# Substitutions in a minibinder for a four helix bundle protein

The target is a four helix bundle protein from Bacillales.

Target sequence: MWVPDFRKNALYQRSLDLAHEVYRTVEEDGENIEETEAIQLRKRVVRITKKITHAIVQQNIKMKFKSLNEAKLELELLLKQVYKLCDKKRIDEFNGFNIDYYADQVIKLTNHYFGKYRKEKPSCKD

Starting binder sequence: MRRSKRADKVMARFFKKYPKYRGQQEALLKELRENPDLTELERMDLFMEFMRKVQAAVKAKRGASDASQ

The predicted pose of the binder on its target:
Amino acid sequence: MWVPDFRKNALYQRSLDLAHEVYRTVEEDGENIEETEAIQLRKRVVRITKKITHAIVQQNIKMKFKSLNEAKLELELLLKQVYKLCDKKRIDEFNGFNIDYYADQVIKLTNHYFGKYRKEKPSCKD
Amino acid sequence: MRRSKRADKVMARFFKKYPKYRGQQEALLKELRENPDLTELERMDLFMEFMRKVQAAVKAKRGASDASQ
Repeated sequence: MWVPDFRKNALYQRSLDLAHEVYRTVEEDGENIEETEAIQLRKRVVRITKKITHAIVQQNIKMKFKSLNEAKLELELLLKQVYKLCDKKRIDEFNGFNIDYYADQVIKLTNHYFGKYRKEKPSCKD
Repeated sequence: MRRSKRADKVMARFFKKYPKYRGQQEALLKELRENPDLTELERMDLFMEFMRKVQAAVKAKRGASDASQ
């Protein structure tokens, strides 16, 4: 019960915007996307959102950085998968652009929060 | 500023097909850049709102053409 209100956090909000865009894309392009691919895309954005939530609520600075780094890796894998599907004509390129743009916002905010958390937890010895 | 060569290529192909939206995008980006009252997050939100409106307009034209059948 002592966790920050992550629902108002900008990084969390942008991760939700990304997830919504991926879910919308899977619905709109669903006729061209294999069900296993659709499931994988949905699971990936959920993992991204979960890693970001863990980073926000985690008190341990080392675990905050771990969770943020894992989210960035998943964002990169998401974009690789999306563009592979665009190349196969399974996802409309405009939808791929929209996902890329939201993912970029999440990545930029993740980098911002790396700097913020580093300042909040100075070295213990000094 | 993230560099995405793939995203740039997608937009280039889109604007080649729909050139009127390139001018609108350029005008919006200039307005967003020059507005000192906007945060970077607000600029990103406004840009994406524009892109969603463009996508909806293009889809509406495609749907209207299909409905004529």

All structures here are computed rather than measured, so read every effect on binding as a prediction.

## The binder's helices against the target's aromatic residues

Step 1. What does M48I, in helix 3 of the starting binder, do?

Prediction: It is disfavored by the calculation, so the starting design remains the incumbent, the best so far. Methionine rests against target N98, Y101 and Y102. With isoleucine the binder cannot be placed reliably, so its contacts are unknown. A shorter, branched side chain may fit this spot poorly.

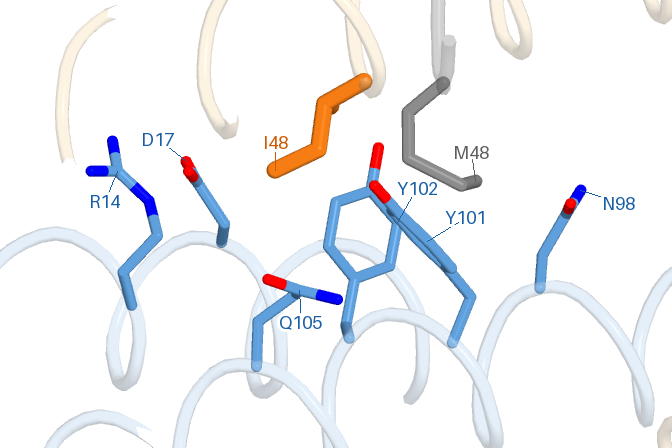
M48I, with the old side chain in gray, the new one in orange, and target residues including N98, Y101 and Y102 in blue. In every panel, a dashed line is a polar contact in that particular model; the text goes by what most predictions agree on, which may be fewer bonds.

Step 2. How does M44F fare, one turn earlier in the same helix?

Prediction: The variant is far superior by the score and becomes the incumbent. Methionine touches target Y101, Q105 and K108. Phenylalanine keeps Y101 and Q105 and trades K108 for R14 and Y102, and an aromatic ring plausibly suits these tyrosines and the flat end of the arginine. Among other adjustments, binder A7 reaches target Y101, and the backbone of binder L41 gains a hydrogen bond to target R14.

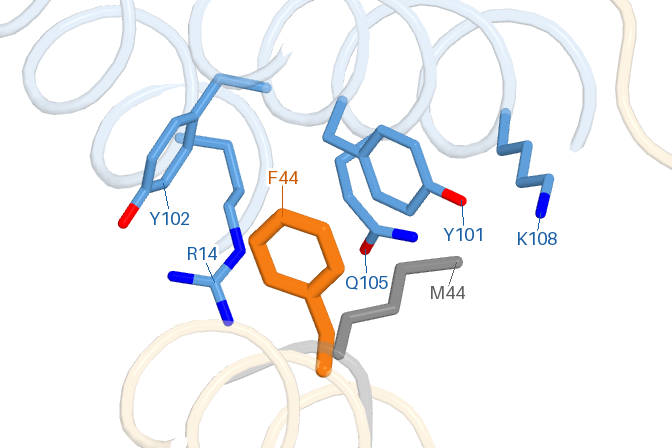
M44F among target R14, Y101, Y102, Q105 and K108.

Step 3. What follows from V10A in binder helix 1?

Prediction: This substitution is predicted to impair binding and is dropped. Valine lies against target E93, whereas alanine only grazes target F97 and D100. The binder shifts, and despite some new contacts, its R6 loses a salt bridge to target D87 and its A7 leaves target F97 and D100. Valine's moderate bulk may help seat the helix.

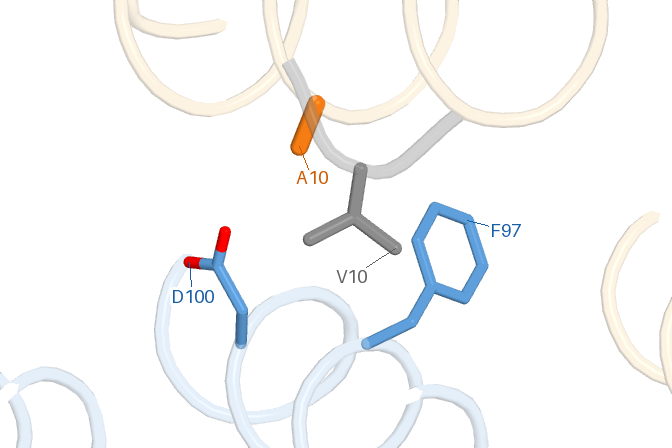
V10A near target F97 and D100, with the old binder laid onto the new pose.

Step 4. Back in helix 3, what is the effect of M48V?

Prediction: The calculation strongly disfavors it, and M48 stays. As with isoleucine, no dependable binding arrangement emerges. Both replacements branch close to the backbone, which suggests that reaching target N98, Y101 and Y102 takes a long, flexible side chain.

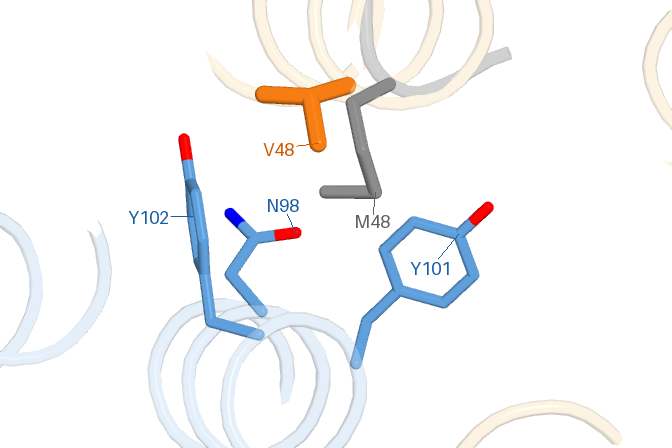
M48V beside target N98, Y101 and Y102.

Step 5. What happens with R52W, a turn farther along?

Prediction: The result is far inferior by the score, so R52 is retained. Arginine forms a salt bridge with target E21 and a hydrogen bond with Y102, although it sits near the target's positive R24. Tryptophan leans on E21 and R24 but makes neither polar link, and helix 1 contacts rearrange too. The lost links probably matter more than relief from charge repulsion.

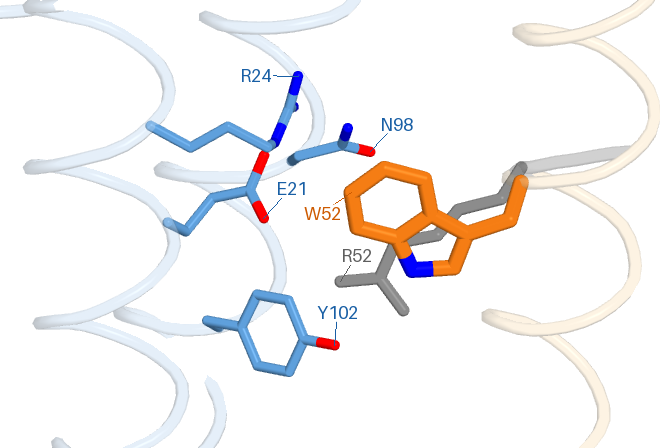
R52W with target E21, R24, N98 and Y102.

## The early turns of helices 1 and 3

Step 6. How does R6F, near the start of binder helix 1, compare?

Prediction: It is predicted to improve binding and joins M44F in the incumbent. Arginine touches target Y83 and pairs with D87. Phenylalanine gives up that salt bridge but nestles against target Y83, C86, G96 and D100. Glycine has no side chain, so G96 may leave room for a ring to lie close to the target helix.

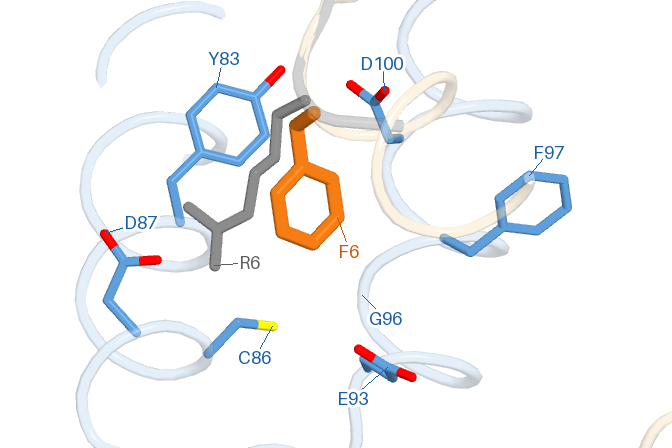
R6F amid target Y83, C86, D87, G96 and D100.

Step 7. What does L41T change in binder helix 3?

Prediction: The score is essentially unchanged, and the incumbent keeps leucine. Both residues make a hydrogen bond to target R14 through the backbone, which may explain why a smaller, polar side chain is tolerated.

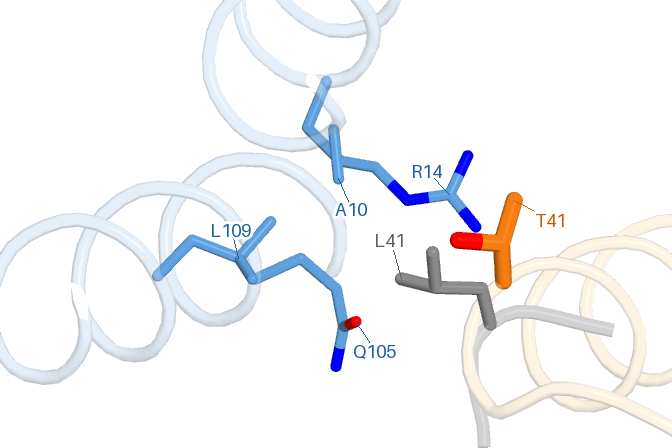
L41T near target A10, R14, Q105 and L109.

Step 8. What comes of F44M, which restores the binder's starting residue?

Prediction: The reversal is inferior by the score, so F44 stays. Methionine now touches the same target residues as phenylalanine: R14, Y101, Y102 and Q105. Those partners alone do not explain the difference. A rigid ring may fill the space more fully, and binder A7 also loses its contact with target Y101.

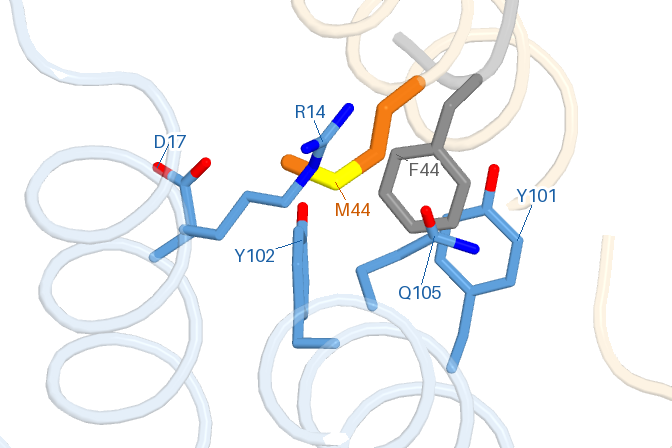
F44M among target R14, Y101, Y102 and Q105.

Step 9. How is F47Y, which adds a hydroxyl in binder helix 3, rated?

Prediction: The calculation disfavors it, and F47 is kept. Phenylalanine meets target Y101, while tyrosine meets F97 as well. Elsewhere, binder A7 parts from target Y101, and binder R62 loses a salt bridge to target D92. One possible reason is that the hydroxyl is costly to bury without a hydrogen bond partner.

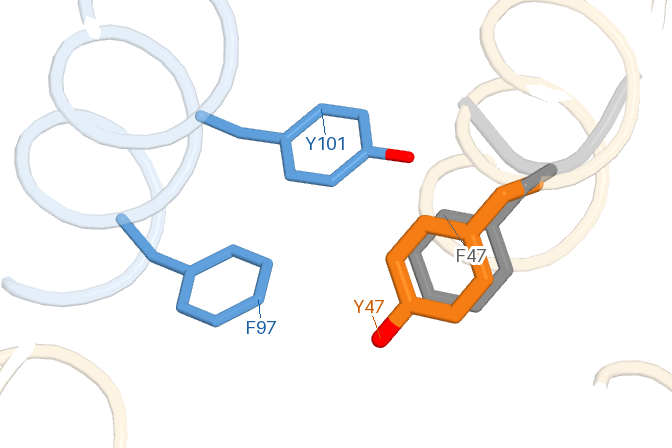
F47Y beside target F97 and Y101.

## Helix 1 along target F94 and F97

Step 10. What is the effect of V10F on the binder?

Prediction: Binding is predicted to be impaired, so valine remains. In the incumbent it touches target E93 and F97. Phenylalanine adds target F94, but binder A7 loses target Y101. With alanine also disfavored, this position seems to suit an intermediate size.

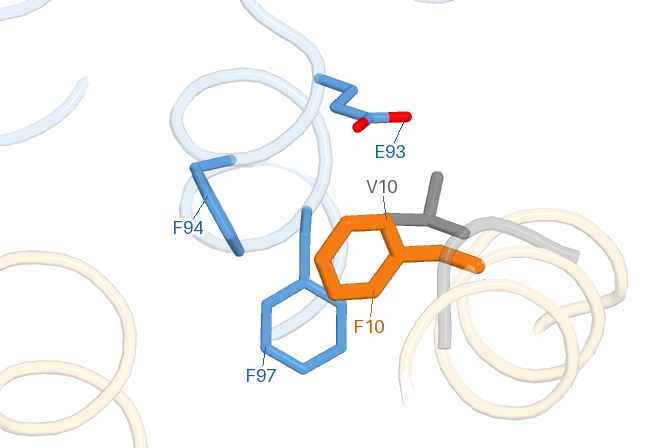
V10F with target E93, F94 and F97.

Step 11. Where does F14M, one turn along the binder helix, rank?

Prediction: It is favored by the calculation and enters the incumbent alongside R6F and M44F. Both side chains lie against target F94. With methionine, binder V10 also reaches F94, while binder F6 loses target D100 and binder R62 loses its pairing with target D92. A flexible chain may let the helix settle around F94, though these mixed changes give no clear explanation.

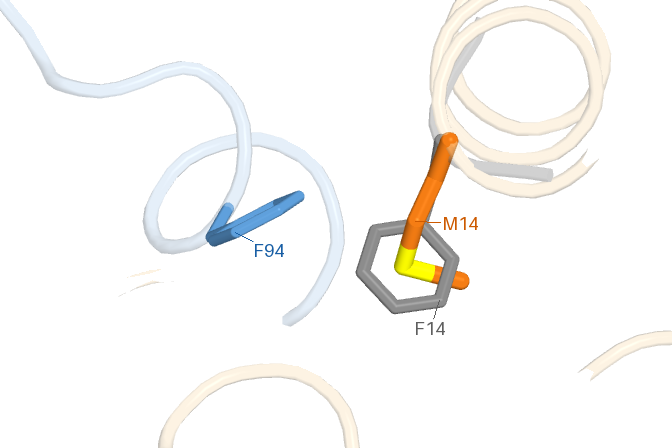
F14M next to target F94.

Step 12. What does A7N do in the same helix?

Prediction: The variant is inferior by the score and is set aside. Alanine fits against target F97, D100 and Y101. Asparagine keeps F97 and D100 and adds a hydrogen bond to the F97 backbone, yet loses Y101. The helices probably approach too closely here to accommodate a larger polar group comfortably.

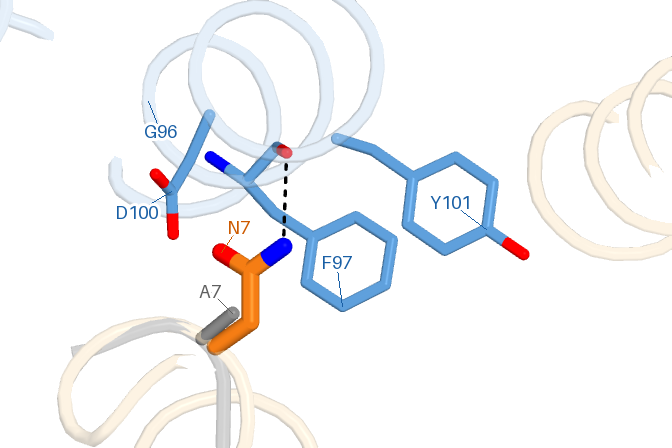
A7N against target G96, F97, D100 and Y101.

## The N-terminal loop and the patch around target R14

Step 13. How does R2A, in the binder's N-terminal loop, fare?

Prediction: The calculation has no clear preference, and R2 stays. Arginine makes a hydrogen bond to target Y83 and salt bridges to D100 and D104, whereas alanine has no lasting contact. The contacts do not explain the tie, although exposed links from a mobile loop may contribute little.

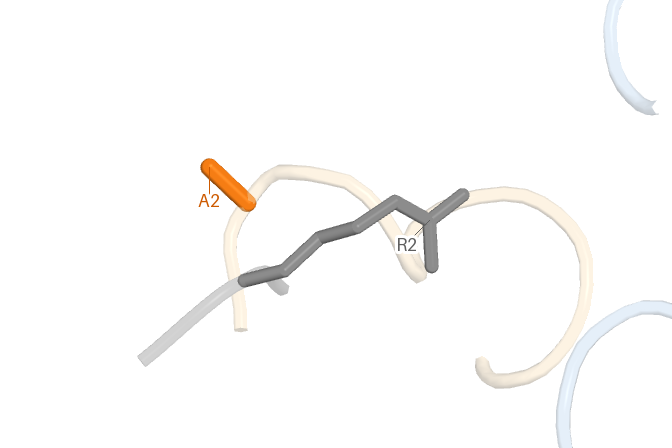
R2A, with the old binder laid onto the new pose and no target residue close enough to be drawn.

Step 14. What follows from L41V in binder helix 3?

Prediction: Predicted binding is about the same, and leucine is retained. Valine loses leucine's packing against target R14 but preserves the backbone hydrogen bond to it. As with threonine, the side chain appears to be secondary.

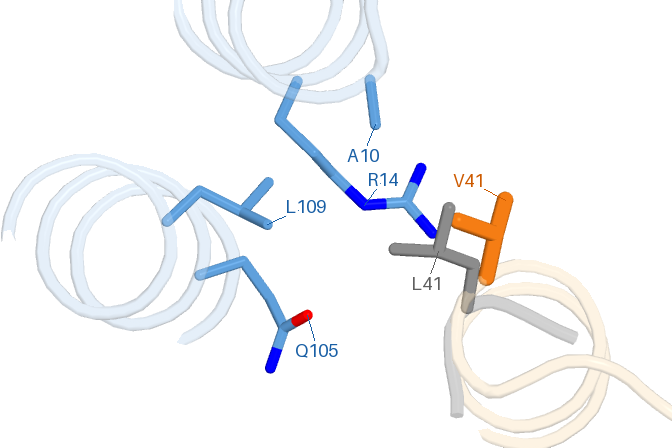
L41V near target A10, R14, Q105 and L109.

Step 15. What happens when F44W enlarges the binder's ring?

Prediction: The designs are about level by the score, so F44 remains. Tryptophan keeps target Y101 and Q105 but exchanges R14 and Y102 for K108 and L109, and binder A7 loses target Y101. Taken with the methionine results, this suggests that an aromatic face matters more than its exact partners.

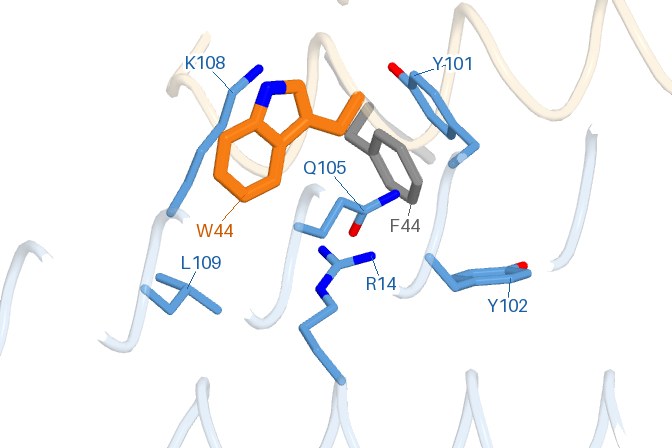
F44W among target R14, Y101, Y102, Q105, K108 and L109.

Step 16. How does R2Y in the binder's loop compare?

Prediction: It is neither favored nor disfavored, and the incumbent stands. Tyrosine rests against target D104, replacing arginine's polar links to Y83, D100 and D104. Like alanine, it suggests that those links are dispensable.

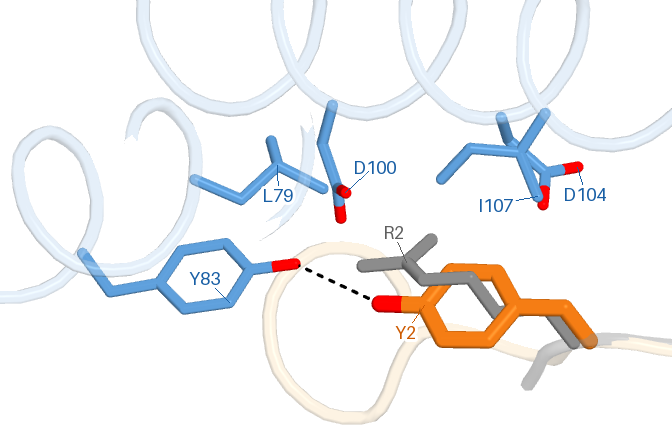
R2Y with target L79, Y83, D100, D104 and I107.

## The whole interface

The best design overall carries R6F, F14M and M44F, and is far superior to the start by the score.

Final binder sequence: MRRSKFADKVMARMFKKYPKYRGQQEALLKELRENPDLTELERFDLFMEFMRKVQAAVKAKRGASDASQ

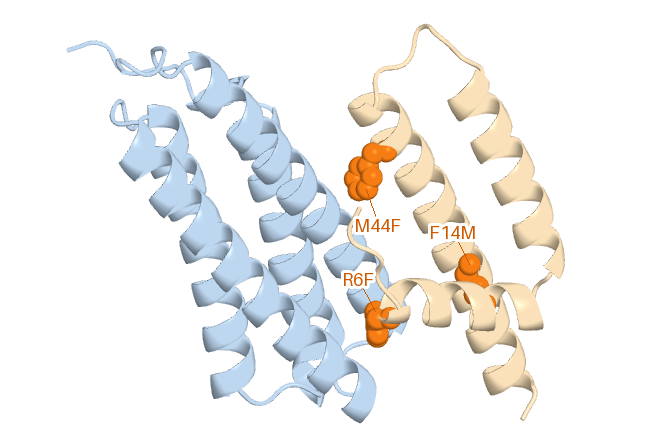
The final complex, with the target in pale blue, the binder in pale orange and the side chains changed by R6F, F14M and M44F as orange spheres.

The predictions favor a binder that covers the target's aromatic residues Y83, F94, F97, Y101 and Y102 with well-sized, mostly nonpolar side chains. On binder helix 3, that means an aromatic ring at 44, phenylalanine over tyrosine at 47, and flexible methionine at 48, with arginine at 52 to reach target E21 and Y102. On helix 1, it means phenylalanine at 6, small alanine at 7, medium-sized valine at 10 and methionine at 14. Binder positions 2 and 41 tolerate the alternatives tried.

The calculations weigh against short, branched residues at 48, tryptophan at 52, added polar groups at 7 or 47, and shrinking or greatly enlarging the side chain at 10. On this surface, fit appears to be a better guide to predicted binding than extra contacts.